How does a protein grip a surface crowded with carboxylates? This site on the acyl carrier protein from Streptomyces is largely helical, with aspartates and glutamates set among small nonpolar patches. Acidic groups are comfortable in water, so a binder that covers them must make up for the water it displaces. Here the binder is a nanobody, and its three variable loops, CDR1, CDR2 and CDR3, all meet the site. The structures and effects on binding described here come from computation, not from experiment.

The target sequence is: MSQDQIFQTLKEVFVDVVPEVEIDRITLQDSMRDLGANSIDRAEIITETMEQLDIALPMVSFAEARNIGDIVAVLAGEGA

The starting nanobody is: QVQLQESGGGLVQPGGSLRLSCAASGYTGPTGTDNWVRQAPGEGREWVSGIRLFSGRTYYADSVKGRFTIARDNVKNTLYLLMDSLKSDDTAVYYCARAKRSRRPGGEFDYWGQGTQVTVSS

Folding the sequences together gives this model.
Amino acid sequence: MSQDQIFQTLKEVFVDVVPEVEIDRITLQDSMRDLGANSIDRAEIITETMEQLDIALPMVSFAEARNIGDIVAVLAGEGA
Amino acid sequence: QVQLQESGGGLVQPGGSLRLSCAASGYTGPTGTDNWVRQAPGEGREWVSGIRLFSGRTYYADSVKGRFTIARDNVKNTLYLLMDSLKSDDTAVYYCARAKRSRRPGGEFDYWGQGTQVTVSS
């Protein structure tokens, strides 16, 4: 599964959780916190993105991720 | 399989308060939303409020902001709507509804209760 497909799914989930954000404004360089997602929102967004993509990773896999690009890379099996 | 059952509807005077409950049975996964949707006589359905099952983040239609409060008791698997400052325009059948996946509040819902009548006398 490509990082672009993962990023698209993550963006859709993000704006469902934080509807104040416009999907076209989300970039790989953004942090979820700076976009208005608190730590619990972040966990929900990652969990739902994994469910939609049929990916199963422990939340500790995302501990070092600082921005959306890092999260996408971890989901793709390419990151930390 | 999820079943939803509303209760707490009734007749109330304008300016009054009412608390609706929705008991849920079954499990749909860690994420998704519980919602209140209402339908006034002769009207379409109007989304009222939603709450995320995972985070507890809440959402309100502009028409009810500041007057209604949505909450969940996760131990009892029960959804609540506390309605204050009720107006005649709030008269409707109120349904609880659950979406299994993260969706914008007011989207399509996978499970519906049978509804409870709220009547605000004029």
């Amino acid at each position: 599964m490509s990082q672009d497909q993962i990023f698209q799914t993550l963006k859709e989930v993000f704006v469902d959780v934080v509807p104040e954000v416009e999907i076209d404004r989300i970039t790989l360089q953004d942090s979820m916190r700076d976009l208005g997602a608190n730590s619990i929102d972040r966990a929900e967004i990652i969990t739902e993105t994994m469910e939609q993509l049929d990916i199963a990773l422990p939340m500790v896999s995302f501990a070092e991720a600082r921005n959306i690009g890092d999260i996408v890379a971890v989901l793709a099996g390419e990151g930390a | 399989q999820v079943q939803l059952q509303e209760s707490g509807g009734g007749l109330v005077q304008p300016g009054g308060s009412l608390r609706l409950s929705c008991a849920a049975s079954g499990y749909t996964g860690p994420t998704g939303t519980d919602n209140w949707v209402r339908q006034a006589p002769g009207e379409g359905r109007e989304w009222v409020s939603g709450i995320r099952l995972f985070s507890g983040r809440t959402y309100y239609a502009d028409s009810v902001k500041g007057r209604f409060t949505i909450a969940r008791d996760n131990v009892k698997n029960t959804l609540y709507l506390l309605m204050d400052s009720l107006k005649s325009d709030d008269t409707a059948v109120y349904y609880c509804a659950r979406a299994k996946r993260s969706r914008r509040p007011g989207g399509e819902f996978d499970y519906w209760g049978q509804g409870t009548q709220v009547t605000v006398s004029s």

Residues are numbered sequentially along each chain, not by an antibody scheme. Each design makes one substitution in the parent sequence, meaning the best sequence so far, and is compared with it.

The first design makes the substitution Arg101Phe in CDR3, where the arginine only grazes target Glu48 and Gln52. Predicted affinity increases. The phenylalanine lies against target Glu48, Glu51 and Gln52. Elsewhere in the binder, Arg52 gains a salt bridge to target Glu48, while Thr31 loses its hydrogen bond to that residue and Ser102 its packing against it. Glutamate and glutamine have nonpolar methylene groups behind their polar tips, and a ring probably covers these better than a loosely held arginine. Phe101 joins the parent sequence.

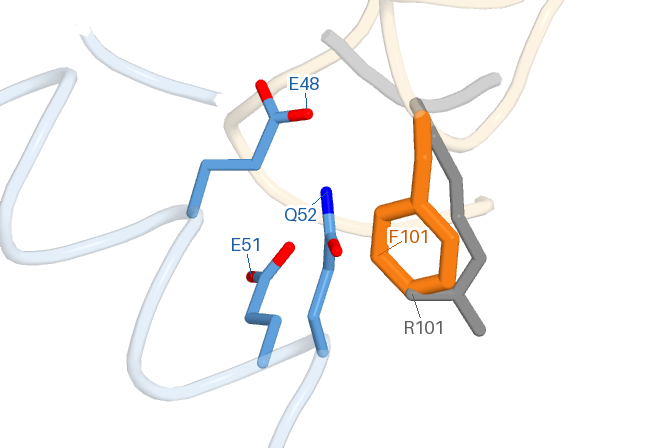
Arg101Phe is shown with the old side chain in gray, the new one in orange, and target Glu48, Glu51 and Gln52 in blue. Here and below, any dashes link polar atoms that lie close in one sampled model; the text counts only contacts that most of the models share.

In CDR2, Ser55Phe replaces a serine that hydrogen-bonds to target Glu44. Predicted affinity decreases sharply. The model finds no reliable placement for the nanobody, so there are no new contacts to inspect. The missing hydroxyl or the added bulk could be responsible.

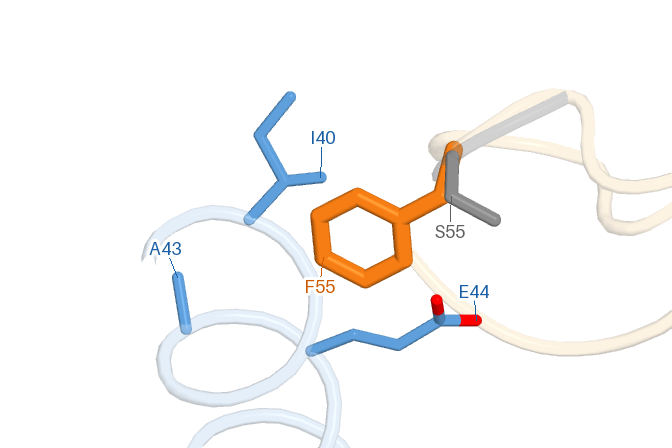
Ser55Phe is laid onto the parent's pose beside target Ile40, Ala43 and Glu44.

Pro30Ile changes a CDR1 proline that rests on target Glu51. The result is a decrease in predicted affinity. Isoleucine touches target Thr47 instead, and binder Arg57 loses its hydrogen bond to the backbone of target Val17. Proline restricts its own backbone, which may help hold this loop in a suitable shape.

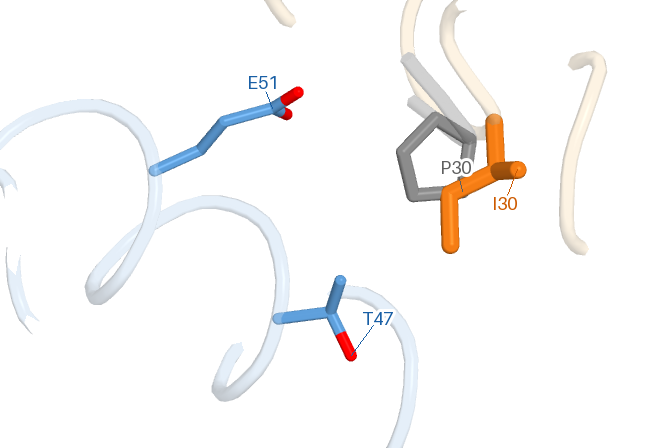
Pro30Ile is shown with target Thr47 and Glu51.

Ser102Gly removes a CDR3 side chain that hydrogen-bonds to target Glu48, as the serine's backbone also does. Predicted affinity increases. The backbone bond survives, and binder Arg52 gains a salt bridge to target Asp16. Binder Arg103 now hydrogen-bonds to the backbone of Asp16 and rests on target Pro19. Glycine's small size and flexibility plausibly let the loop settle against the target. Gly102 is carried forward with Phe101.

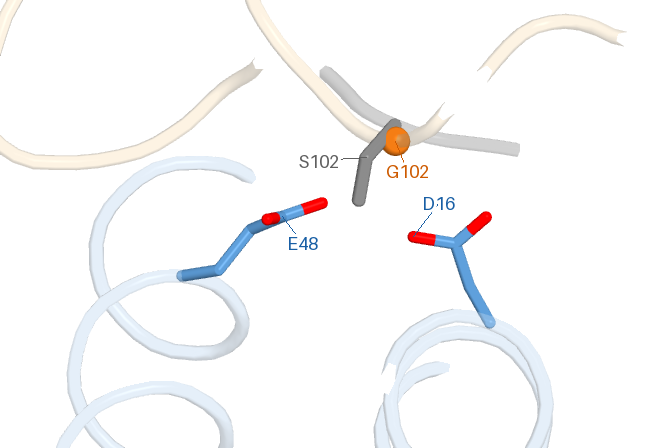
Ser102Gly is shown with target Asp16 and Glu48.

Ser55Phe is tried on this new parent sequence, in which the serine only brushes target Ile40 and Glu44. There is a large decrease in predicted affinity, again without a dependable bound structure. Since the serine has no hydrogen bond to the target to lose this time, a lack of room for the ring is the likelier explanation for both results.

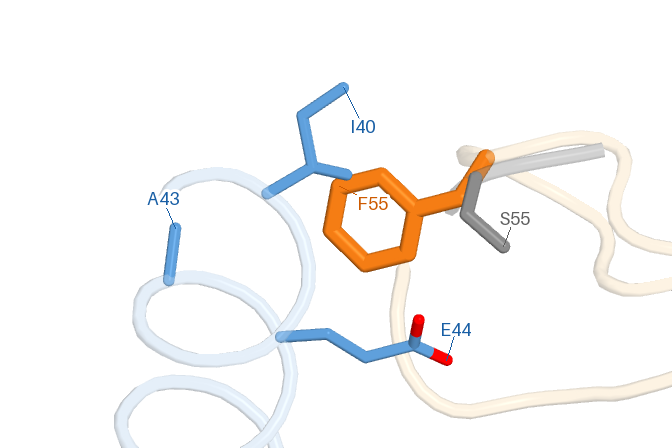
Ser55Phe is overlaid on the parent's pose near target Ile40, Ala43 and Glu44.

Next door in CDR2, Phe54Leu replaces a ring that lies across target Ile40, Ala43 and Glu44. Predicted affinity decreases. Leucine touches Glu44 and target Thr47 but gives up Ile40 and Ala43, suggesting that it is too small to cover this nonpolar patch. The backbone of binder Ser55 gains a hydrogen bond to Glu44, and binder Tyr59 bonds to the backbone of target Val17 and rests on Pro19, but these do not make up the difference.

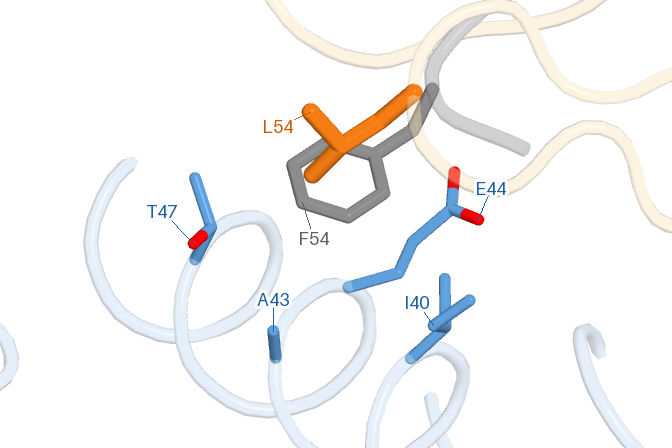
Phe54Leu is shown with target Ile40, Ala43, Glu44 and Thr47.

Binder Thr31, in CDR1, sits against target Thr47 and Glu48 and hydrogen-bonds to Glu51. With Thr31Trp, predicted affinity decreases greatly. Tryptophan meets target Glu44 and Thr47 and makes no bond to Glu51. Binder Pro30 also leaves Glu51, and binder Phe54 comes away from target Ala43 and Glu44, although binder Tyr59 gains the same contacts as before. The large indole seems to push its neighbors off the helix.

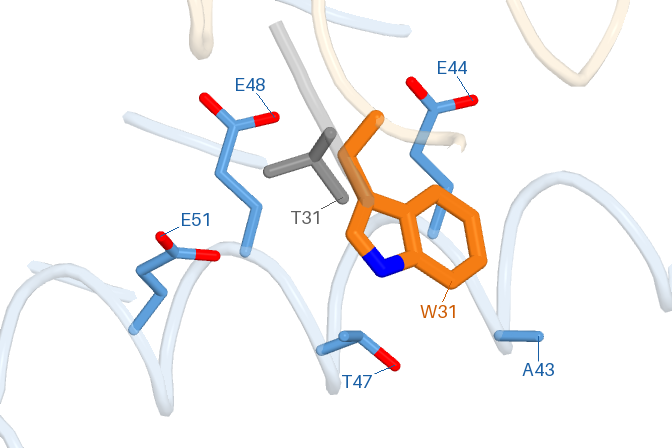
Thr31Trp is shown with target Ala43, Glu44, Thr47, Glu48 and Glu51.

Arg103Lys exchanges one positive residue for another in CDR3. The arginine engages target Asp16 through a salt bridge, hydrogen bonds and packing, and also touches Pro19. Predicted affinity decreases. Lysine hardly reaches Asp16, and binder Arg52 loses its own salt bridge there, while the Tyr59 contacts reappear. Charge alone seems insufficient: arginine's flat guanidinium group offers reach and hydrogen-bonding geometry that an amine lacks.

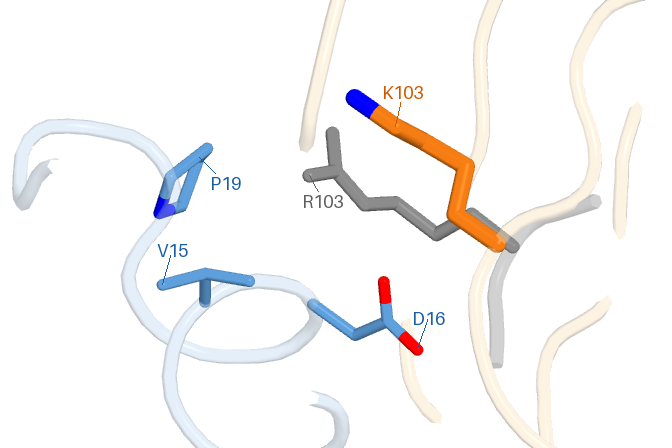
Arg103Lys is shown with target Val15, Asp16 and Pro19.

Thr31Ala trims the binder threonine that touches target Thr47 and Glu48 and bonds to Glu51. A steep decrease in predicted affinity follows. Alanine makes only faint contact with Glu48 and Glu51, and binder Phe101 slips off target Gln52, though binder Tyr59 again engages. With a larger and a smaller residue both faring poorly, this position appears to need a close fit, a hydroxyl, or both.

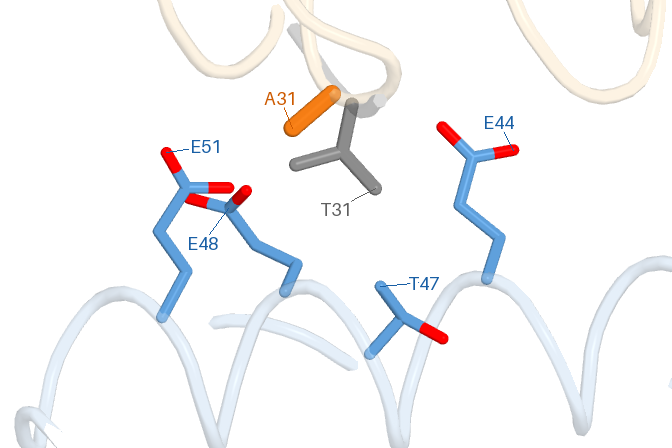
Thr31Ala is shown with target Glu44, Thr47, Glu48 and Glu51.

Phe54Lys puts a positive charge in place of the binder ring covering target Ile40, Ala43 and Glu44. Predicted affinity decreases markedly. Lysine finds no lasting partner, even with Glu44 nearby. Binder Pro30 and Phe101 lose target Glu51 and Gln52 respectively, while Tyr59 gains contact with target Val17 and Pro19. Taken with the milder loss for leucine, this suggests that the patch calls for broad nonpolar cover despite its acidic surroundings.

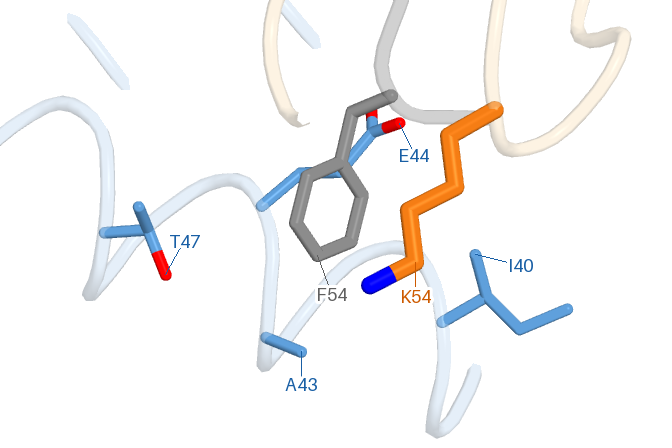
Phe54Lys is shown with target Ile40, Ala43, Glu44 and Thr47.

Gly102Tyr adds an aromatic side chain where the binder meets target Glu48 through a backbone hydrogen bond. The design shows a large decrease in predicted affinity. Tyrosine leans on target Asp16, but the Glu48 bond is gone. Binder Arg103 loses its salt bridge to Asp16, its bond to that residue's backbone and its contact with target Pro19. The ring probably takes space that Arg103 needs. Once more, the Tyr59 contacts appear without rescuing the design.

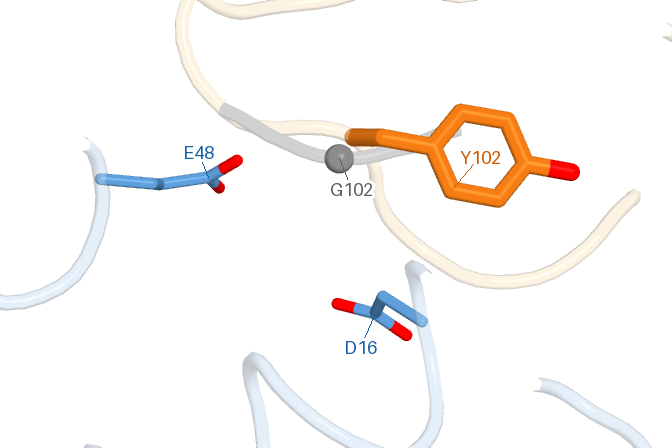
Gly102Tyr is shown with target Asp16 and Glu48.

Phe101Tyr adds a hydroxyl to the binder ring lying on target Glu48, Glu51 and Gln52. Predicted affinity decreases. Tyrosine touches the same residues and binder Tyr59 gains its familiar partners, so the contacts do not explain the result. One possibility is that the hydroxyl loses water without finding a replacement hydrogen bond.

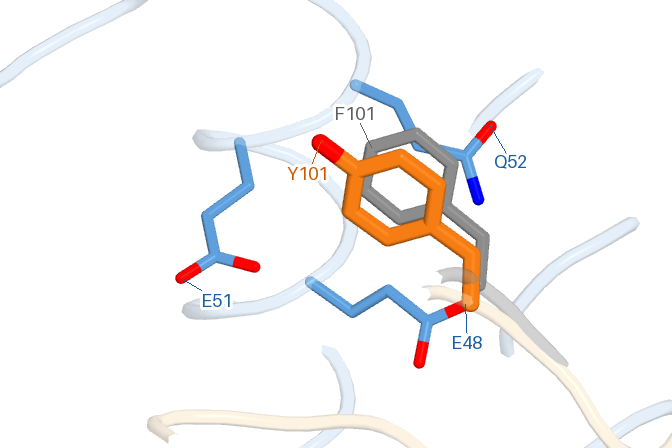
Phe101Tyr is shown with target Glu48, Glu51 and Gln52.

Arg57Tyr replaces a CDR2 arginine that forms a salt bridge with target Asp41 and a hydrogen bond to the backbone of target Val17. Predicted affinity increases. The tyrosine has no persistent contact with the target, so the contacts offer no reason for the gain. Perhaps the arginine's bonds do not repay the cost of immobilizing and desolvating it. Tyr57 joins Phe101 and Gly102 in the parent sequence.

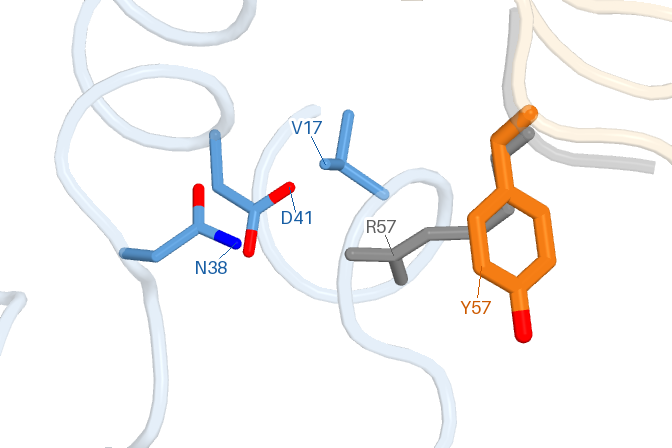
Arg57Tyr is shown with target Val17, Asn38 and Asp41.

Pro30Ile returns in this background, where the binder proline rests on both target Thr47 and Glu51. Predicted affinity decreases, this time by a wide margin, and no bound arrangement is modelled with confidence. The direction matches the earlier result and fits the idea that proline shapes CDR1.

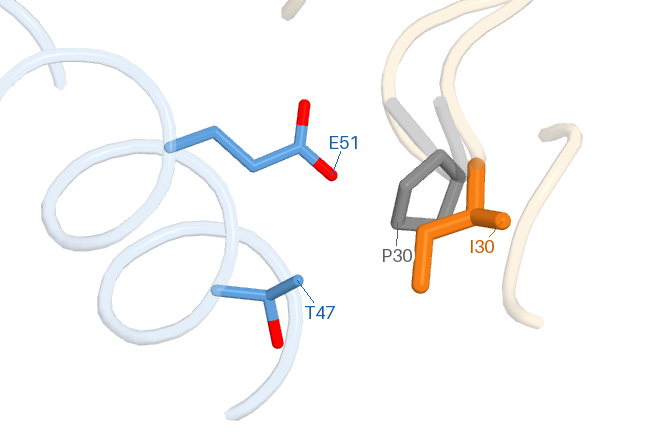
Pro30Ile is drawn beside target Thr47 and Glu51.

Phe101Ser swaps the CDR3 ring that covers target Glu48, Glu51 and Gln52 for a small polar side chain. The decrease in predicted affinity is large, and the complex cannot be modelled reliably. Tyrosine, which keeps the ring, costs less, so a broad surface against this part of the helix probably matters.

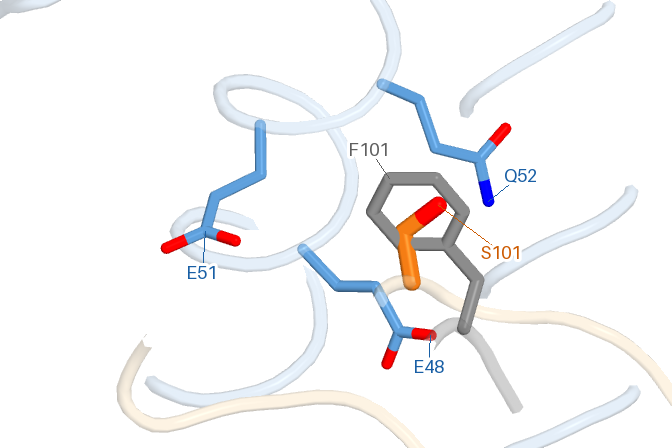
Phe101Ser is shown with target Glu48, Glu51 and Gln52.

Pro30Tyr puts an aromatic residue in place of the CDR1 proline that lies against target Thr47 and Glu51. Predicted affinity decreases steeply, and the nanobody's placement is uncertain. Neither a branched chain nor an aromatic ring stands in for proline, which suggests that its compact shape or constrained backbone is what matters.

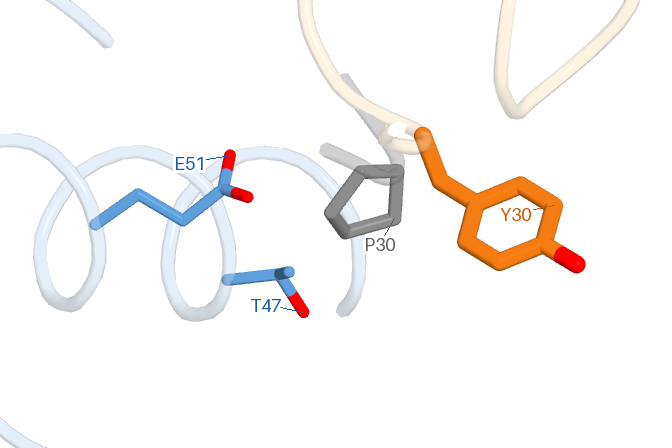
Pro30Tyr is laid onto the parent's pose beside target Thr47 and Glu51.

Thr31Val exchanges a hydroxyl for a methyl group on the binder residue that touches target Thr47 and Glu48 and hydrogen-bonds to Glu51. Predicted affinity decreases sharply, with no trustworthy bound structure to examine. Valine is close to threonine in size and shape, so the hydroxyl, which alanine and tryptophan also lack, is likely the important feature.

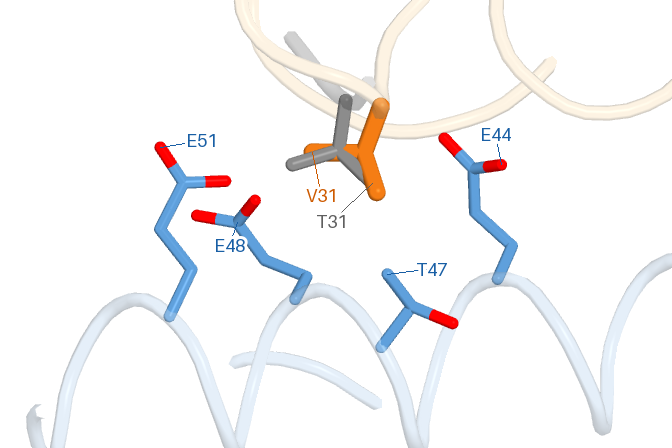
Thr31Val is shown with target Glu44, Thr47, Glu48 and Glu51.

The best design overall carries Arg57Tyr, Arg101Phe and Ser102Gly. Its predicted affinity is far higher than that of the starting nanobody, and its interface is modelled with moderate confidence.

Its sequence is: QVQLQESGGGLVQPGGSLRLSCAASGYTGPTGTDNWVRQAPGEGREWVSGIRLFSGYTYYADSVKGRFTIARDNVKNTLYLLMDSLKSDDTAVYYCARAKFGRRPGGEFDYWGQGTQVTVSS

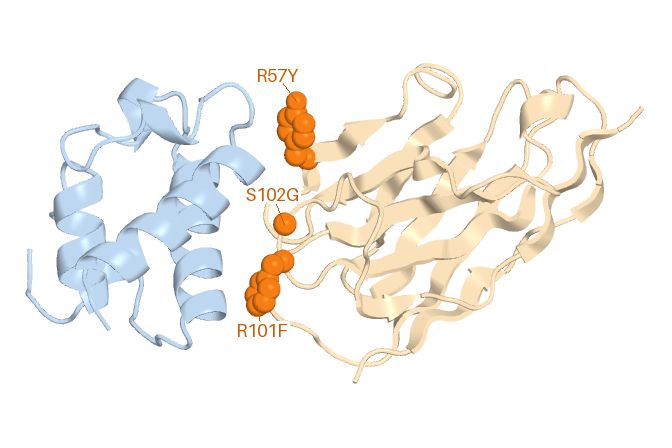
The final complex shows the target in pale blue and the binder in pale orange, with the side chains that differ from the start as orange spheres.

The predictions favor a binder that covers this acidic helix with nonpolar rings and adds a few well-placed polar groups. Binder Phe54 spans target Ile40, Ala43, Glu44 and Thr47, while binder Phe101 covers target Glu48, Glu51 and Gln52. In CDR1, the preference is for a compact Pro30 against target Thr47 and Glu51, and for Thr31 with its hydrogen bond to Glu51. In CDR3, Gly102 offers its backbone to target Glu48, and arginine is favored over lysine at position 103, although only its backbone bond to target Asp16 remains in the final model. Binder Arg52 supplies salt bridges to target Asp16 and Glu44, but no substitution tests its importance.

The predictions disfavor bulky rings at binder positions 30, 31, 55 and 102, loss of the hydroxyl at 31, and smaller or more polar replacements for either phenylalanine. They also give little support to choosing positive residues simply because the target is acidic: phenylalanine is favored over lysine at 54 and over arginine at 101, and tyrosine over a salt-bridging arginine at 57.